User: What surface of the bacterial putative N-acetyltransferase YjaB does this minibinder cover?

Target: MNTRRAVPADRDVLFDIWLRSVRATHDFVSMEDMQSFIPLVKDYLASSEPEFWVVCSGDGAVMGFMGLSGSKMEALFLAPEFQGRGAGRQLVQHARNLRGELTTDVNEQNHAARRFYEGCGFVVDGRSELDDTGRPYPLLHMRLRNDRRSHDQQPPDA

Starting binder: SEEEYARRFRALYERLQALRDRLSAEDRKLVEDVREMMEQLESGEIPSPAKVFPSREQFAKVLVIALEGALRRVEAQ

Folding the sequences together gives this model.
Amino acid sequence: MNTRRAVPADRDVLFDIWLRSVRATHDFVSMEDMQSFIPLVKDYLASSEPEFWVVCSGDGAVMGFMGLSGSKMEALFLAPEFQGRGAGRQLVQHARNLRGELTTDVNEQNHAARRFYEGCGFVVDGRSELDDTGRPYPLLHMRLRNDRRSHDQQPPDA
Amino acid sequence: SEEEYARRFRALYERLQALRDRLSAEDRKLVEDVREMMEQLESGEIPSPAKVFPSREQFAKVLVIALEGALRRVEAQ
Repeated sequence: MNTRRAVPADRDVLFDIWLRSVRATHDFVSMEDMQSFIPLVKDYLASSEPEFWVVCSGDGAVMGFMGLSGSKMEALFLAPEFQGRGAGRQLVQHARNLRGELTTDVNEQNHAARRFYEGCGFVVDGRSELDDTGRPYPLLHMRLRNDRRSHDQQPPDA
Repeated sequence: SEEEYARRFRALYERLQALRDRLSAEDRKLVEDVREMMEQLESGEIPSPAKVFPSREQFAKVLVIALEGALRRVEAQ
């Protein structure tokens, strides 16, 4: 497995990974709602605001991708057939090497994402019960420390 | 912040409305769809598309990026 910057030629495969990953993990989303996402996600993947990185298999297949904004990991998606092979962990490790420390925000009810990030060494260091408008939107603020103790931990496969 | 993205959204939306006769049919639909999503977000609702994103702020950013894309396409004509 190797990690590299995404290039414009990757955009179709990144979109396919996003779509298949969301379908596999968010079965409550209707086809009508999925259709409304398509142009939003395409513009997001074509934007330069996050820095996009891909993880590739030994034969060059794109297994997944992440989006980084400074120290914040704002997106992480794996193709369903590549889950459980450590591809997500490799992206997190690469991001840590680039930024020294990482943050991410996880909806409190997203237990799978929380378990993944905790397995990579992230710890919860804050919680927002309300969003900026005062509405309930429980969000866990997670941070990956850059100390040497992280080296001794064995996070789970993504 | 979500509020900063909302302010950027409104400014972009106004620019795109001034250019609406030059927008493609696809981009006119996109601009209206994201306007509705931003109105839902600002009213305190969580639009169904926002449920796949980790936060309201992230979704607001995605809506801004969509308008920036439409603006780039119309200005490139």

Advisor: It covers a helical patch around the target's Phe37, Leu40 and Tyr44, flanked by acidic Asp33, Asp43, Glu49 and Glu74, and reaches loops bearing His26, Phe28 and Tyr137. All structures and effects here are model predictions, untested by experiment. Each step is compared with the template, the best design so far.

User: What does Arg56→Tyr do in the binder's fourth helix?

Advisor: It is predicted to boost binding, and becomes the template. Arg56 lies against the target's Asp131, whereas tyrosine only grazes Asn107 and Tyr137. The binder's Glu2 also loses its proximity to the target's similarly charged Asp132. Less repulsion may help, but these light contacts leave the gain largely unexplained.

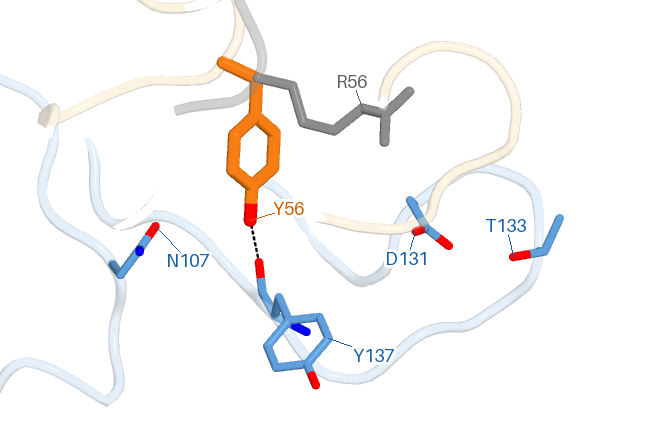
Arg56→Tyr, with the old side chain gray, the new one orange, and the target's Asn107, Asp131, Thr133 and Tyr137 blue. The close-ups each come from a single predicted structure, whose polar contacts are dashed; the description keeps to bonds found in a majority of the models.

User: And Gln58→Ala, in the same helix?

Advisor: Predicted binding is essentially unchanged, so the template stays. Glutamine rests against the target's Glu74, while alanine has no lasting partner. That contact appears dispensable.

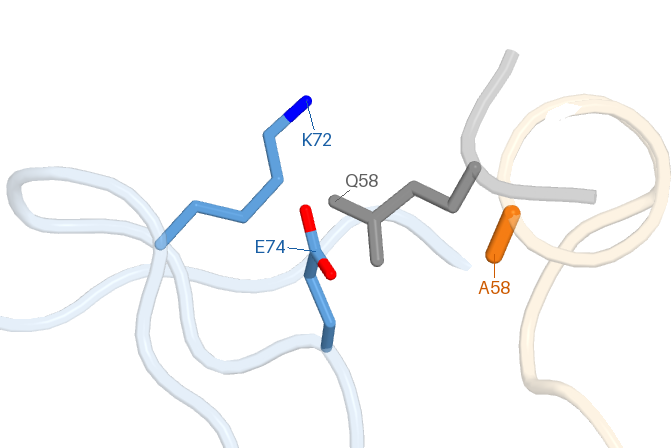
Gln58→Ala beside the target's Lys72 and Glu74.

User: What about Ser48→Leu in the third helix?

Advisor: The two are level by the score, and serine stays. Leucine gives up a hydrogen bond to the target's Asp33 but still touches it and adds Phe28. Nonpolar contact may offset the lost bond.

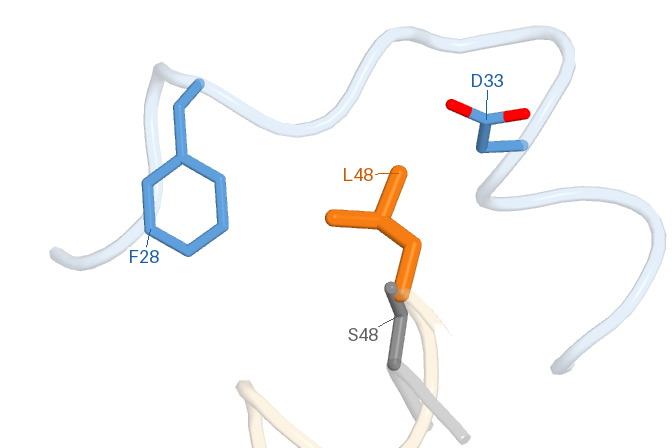
Ser48→Leu with the target's Phe28 and Asp33.

User: How does Glu42→Gln fare in the second helix?

Advisor: It makes no real difference to predicted binding and is not kept. Neither side chain consistently reaches the target, which probably explains why removing the charge matters little.

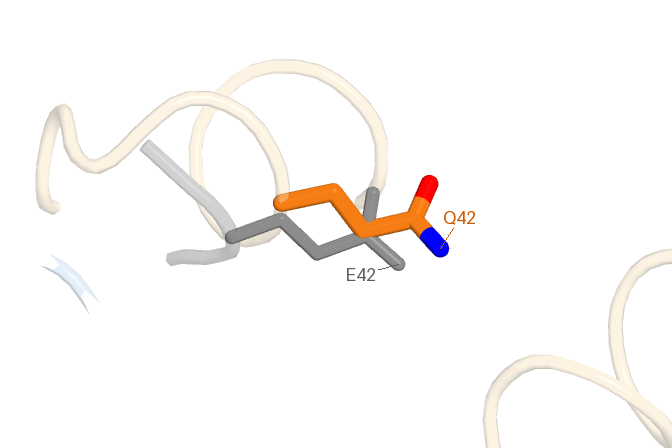
Glu42→Gln, with no target residue close enough to draw.

User: What comes of Val52→Thr in the third helix?

Advisor: The complex is predicted to be about as stable, so valine remains. Threonine is similarly shaped but polar, and keeps the target's Val22 and His26 while losing Phe37. The site seems to tolerate a hydroxyl.

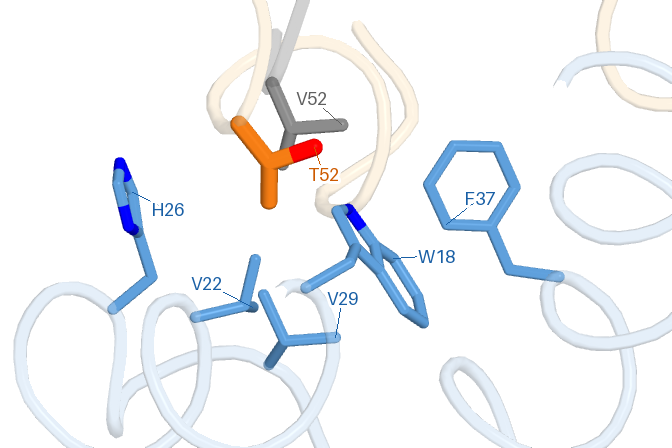
Val52→Thr among the target's Trp18, Val22, His26, Val29 and Phe37.

User: And next door, Lys51→Val?

Advisor: This is a tie by the score, leaving the template as it is. Lysine lies along the target's Phe28, while the shorter valine just brushes Phe28 and His26. The positive charge seems unnecessary.

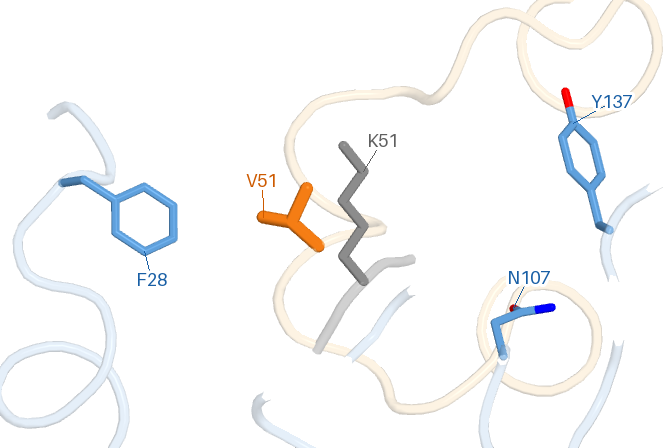
Lys51→Val near the target's Phe28, Asn107 and Tyr137.

User: What happens with Glu45→Trp + Gln58→Leu?

Advisor: The pair is predicted to diminish binding and is dropped. In the loop after the second helix, tryptophan skims the target's Tyr137, where glutamate had no regular partner. Leu58 keeps the target's Glu74 and adds Tyr44, while the binder's Leu30 loses Pro39 on the target. A greasy side chain beside a carboxylate may be costly, but neither replacement is isolated.

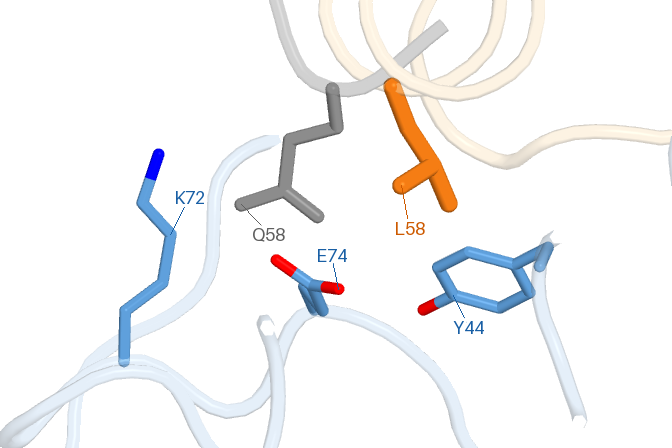
Gln58→Leu with the target's Tyr44, Lys72 and Glu74.

User: How about Leu30→Arg + Lys51→Val?

Advisor: This design is predicted to bind more weakly, so the template holds. In the second helix, Arg30 keeps the target's Pro39 and forms a salt bridge with Asp43, but loses leucine's contact with Leu40. Val51 trades the target's Phe28 for a backbone hydrogen bond with His26. Since Lys51→Val alone is neutral, arginine is the likelier cause, perhaps because an exposed salt bridge poorly repays lost hydrophobic contact.

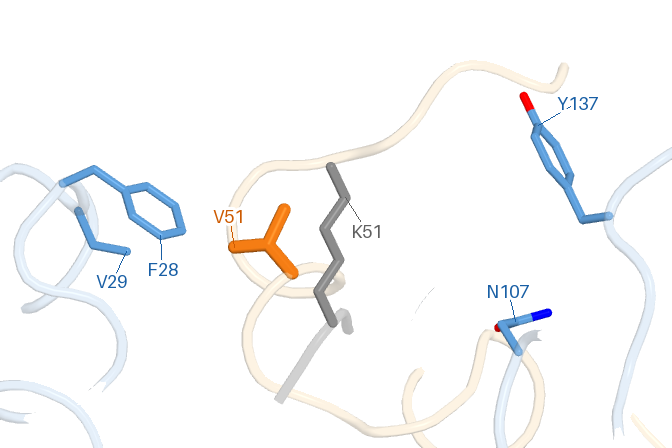
Lys51→Val near the target's Phe28, Val29, Asn107 and Tyr137.

User: What does Leu63→Pro do in the fourth helix?

Advisor: It is predicted to destabilize the complex severely and is discarded. Leucine touches the target's Leu40, but with proline no reliable bound arrangement emerges. Proline lacks the amide hydrogen needed in mid-helix, so it may disrupt the binder's fold.

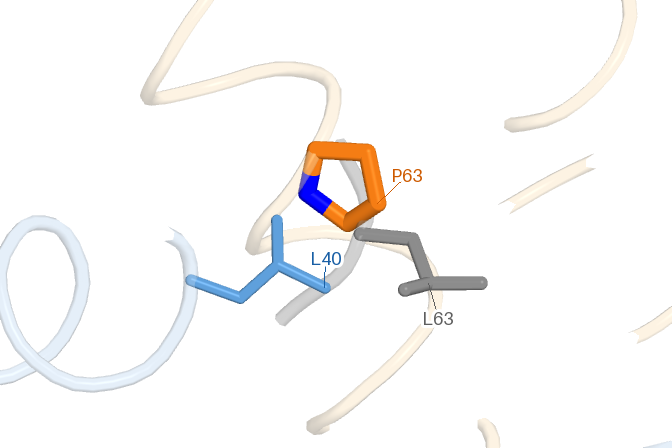
Leu63→Pro opposite the target's Leu40.

User: And Arg73→Lys, farther along that helix?

Advisor: It is far inferior by the score, so arginine stays. The salt bridge to the target's Asp43 disappears, and lysine finds no stable substitute. Charge alone seems insufficient; arginine's reach and its ability to offer a carboxylate paired hydrogen bonds may be what count.

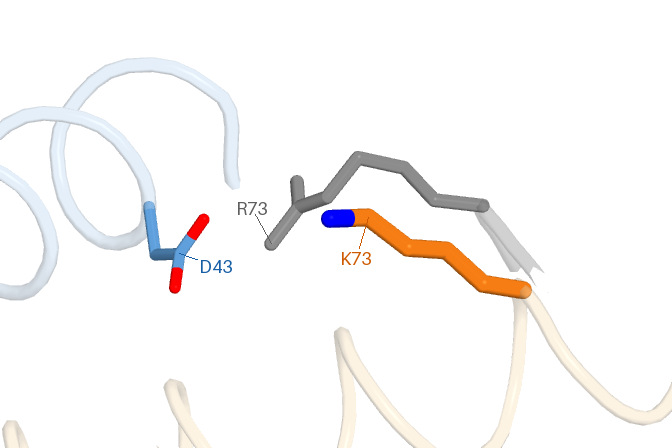
Arg73→Lys beside the target's Asp43.

User: What is the effect of Glu45→Tyr?

Advisor: Predicted binding hardly moves, and the template is unchanged. Neither residue holds a contact with the target, so the ring apparently has little to contribute from this loop.

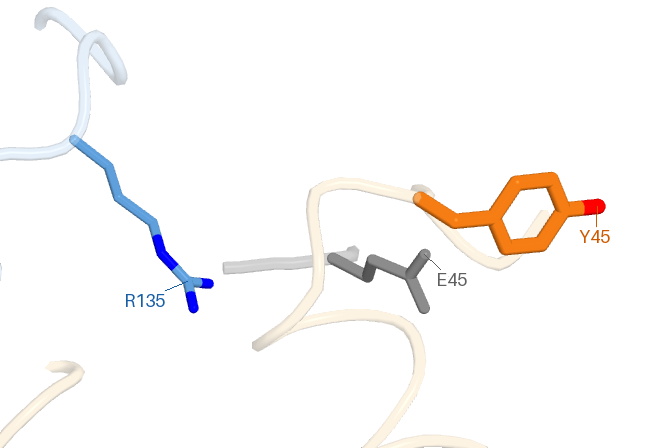
Glu45→Tyr near the target's Arg135.

User: What about Lys51→Trp?

Advisor: The variant is predicted to bind more tightly and becomes the template. Tryptophan retains lysine's contact with the target's Phe28, extends to Gln109 and Asn110, and makes backbone hydrogen bonds with His26 and Asn110. Its broad ring plausibly bridges two target loops in a way that lysine and valine do not.

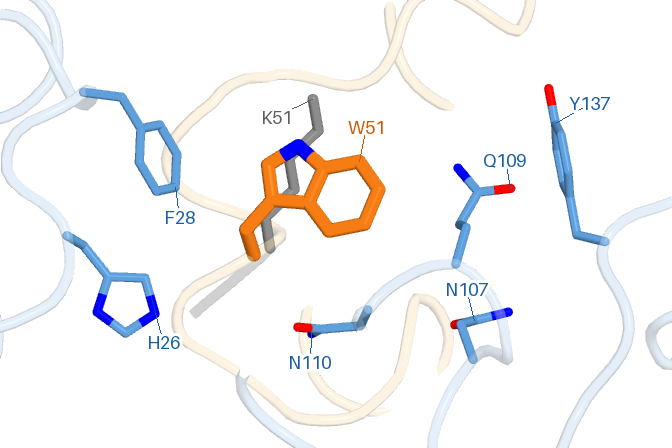
Lys51→Trp among the target's His26, Phe28, Asn107, Gln109, Asn110 and Tyr137.

User: How does Glu2→Arg + Arg73→Glu turn out?

Advisor: It is predicted to diminish binding sharply and is set aside. In the first helix, Arg2 still touches the target's Thr133 and avoids glutamate's repulsion from Asp131 and Asp132, but forfeits a salt bridge to Arg135 and a backbone hydrogen bond with Asp132. Glu73 loses the bridge to the target's Asp43. That echoes the lysine result, though either reversal could contribute.

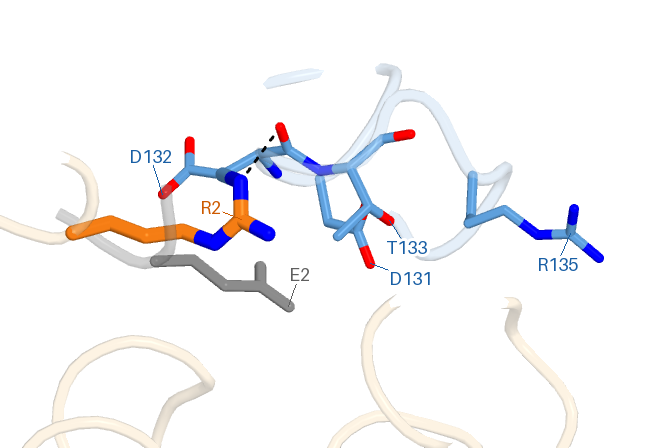
Glu2→Arg with the target's Asp131, Asp132, Thr133 and Arg135.

User: And Ser48→Arg + Ser55→Ala?

Advisor: Much weaker binding is predicted, so both serines stay. Arg48 turns the hydrogen bond with the target's Asp33 into a salt bridge but loses Phe28 and Val29, and the binder's Trp51 loses the target's Gln109. Loop position 55 only grazes the target's Asp105, Asn107 and Leu139 either way. Arginine may unsettle the third helix, or the loop may need its serine; this step cannot separate the two.

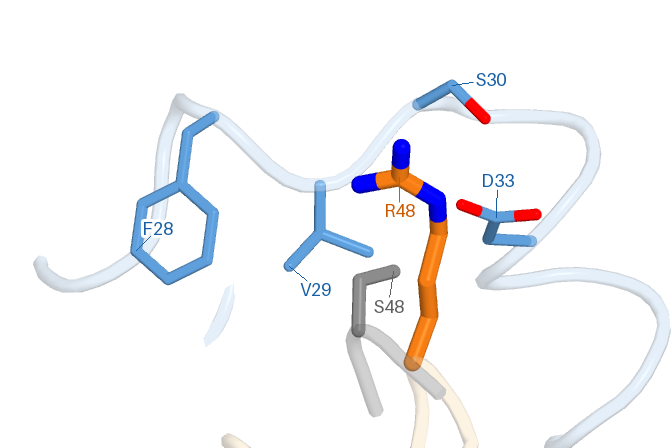
Ser48→Arg with the target's Phe28, Val29, Ser30 and Asp33.

User: What does Leu63→Phe do?

Advisor: The replacement is predicted to destabilize the complex greatly, and leucine remains. Phenylalanine presses on the target's Leu40, which leucine only brushes in this template. However, the binder's Ile46 loses the target's Tyr137, and its Ser48 loses Phe28 and the hydrogen bond to Asp33. The ring may distort the helical bundle, so, as with proline, the trouble could lie in the binder's own shape.

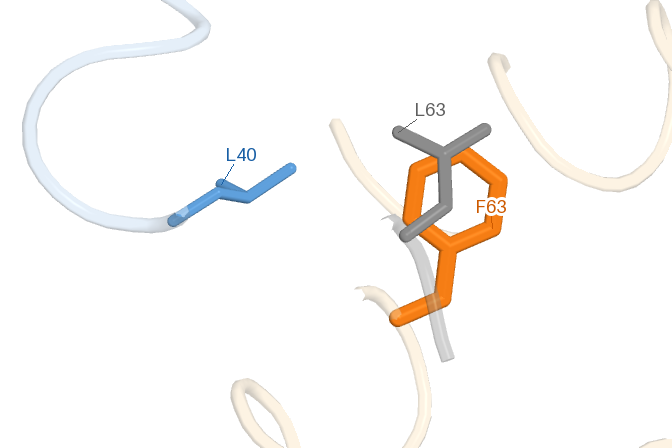
Leu63→Phe opposite the target's Leu40.

User: What about Met37→Trp + Pro49→Leu, in the second and third helices?

Advisor: The pair is superior by the score and becomes the template. Trp37 covers the same target residues as methionine, Ser36, Phe37 and Leu40, with a larger surface. Leu49 keeps proline's contacts with the target's Asp33 and Phe37 and adds Val29. The binder's Lys29 also gains a hydrogen bond to the target's Ser36. Fuller coverage of this patch is a plausible reason, but neither replacement can be credited alone.

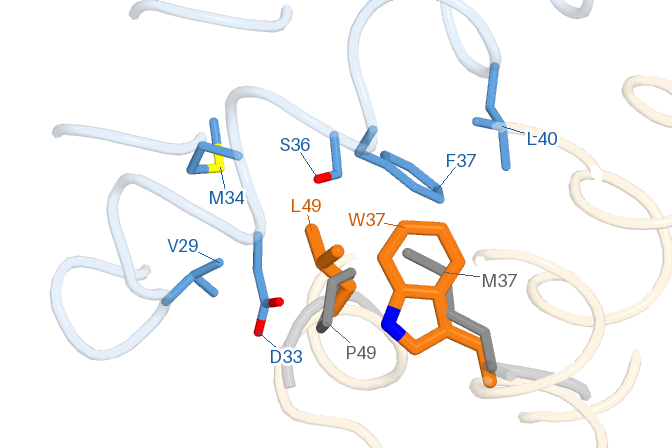
Met37→Trp + Pro49→Leu with the target's Val29, Asp33, Met34, Ser36, Phe37 and Leu40.

User: Which design is best overall?

Advisor: The one carrying Met37→Trp + Pro49→Leu + Lys51→Trp + Arg56→Tyr. It is predicted to bind far more tightly than the starting binder, with a confidently modelled interface.

Final binder: SEEEYARRFRALYERLQALRDRLSAEDRKLVEDVREWMEQLESGEIPSLAWVFPSYEQFAKVLVIALEGALRRVEAQ

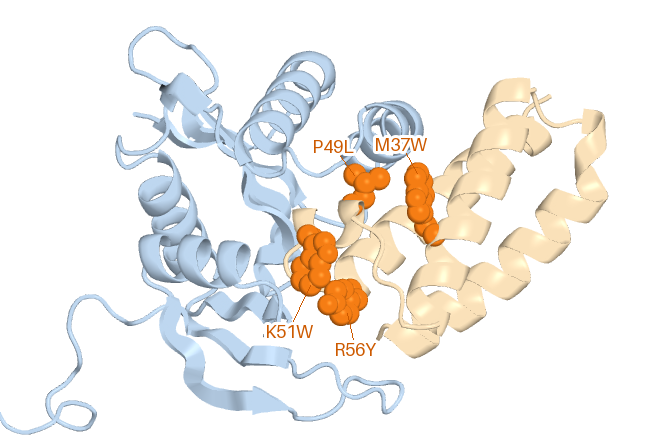
The whole final complex, with the target pale blue, the binder pale orange, and side chains that differ from the start as orange spheres.

User: So what does this target want from a binder?

Advisor: The predictions favor hydrophobic coverage of the target's Phe37, Pro39 and Leu40, supplied by the binder's Leu30, Trp37 and Leu49, with Phe53, Phe59 and Val62 also meeting Phe37. They favor aromatic residues toward the target's loops: the binder's Trp51 spans Phe28, Gln109 and Asn110, and its Tyr56, in the final model, lies against Asn107 and Tyr137 and hydrogen-bonds to Gln109.

At the acidic rim, the binder's Arg73 appears important for pairing with the target's Asp43. The binder's Arg8 and Lys61 bridge to the target's Glu49 and Glu74 respectively, though no step probes them.

Binder positions 42, 45, 48, 52 and 58 each tolerate a single replacement without gain. The predictions argue against proline or phenylalanine in place of Leu63, against giving up Arg73 even for lysine, and, less certainly, against arginine at binder positions 30 or 48, where a new salt bridge comes at the expense of nonpolar contact.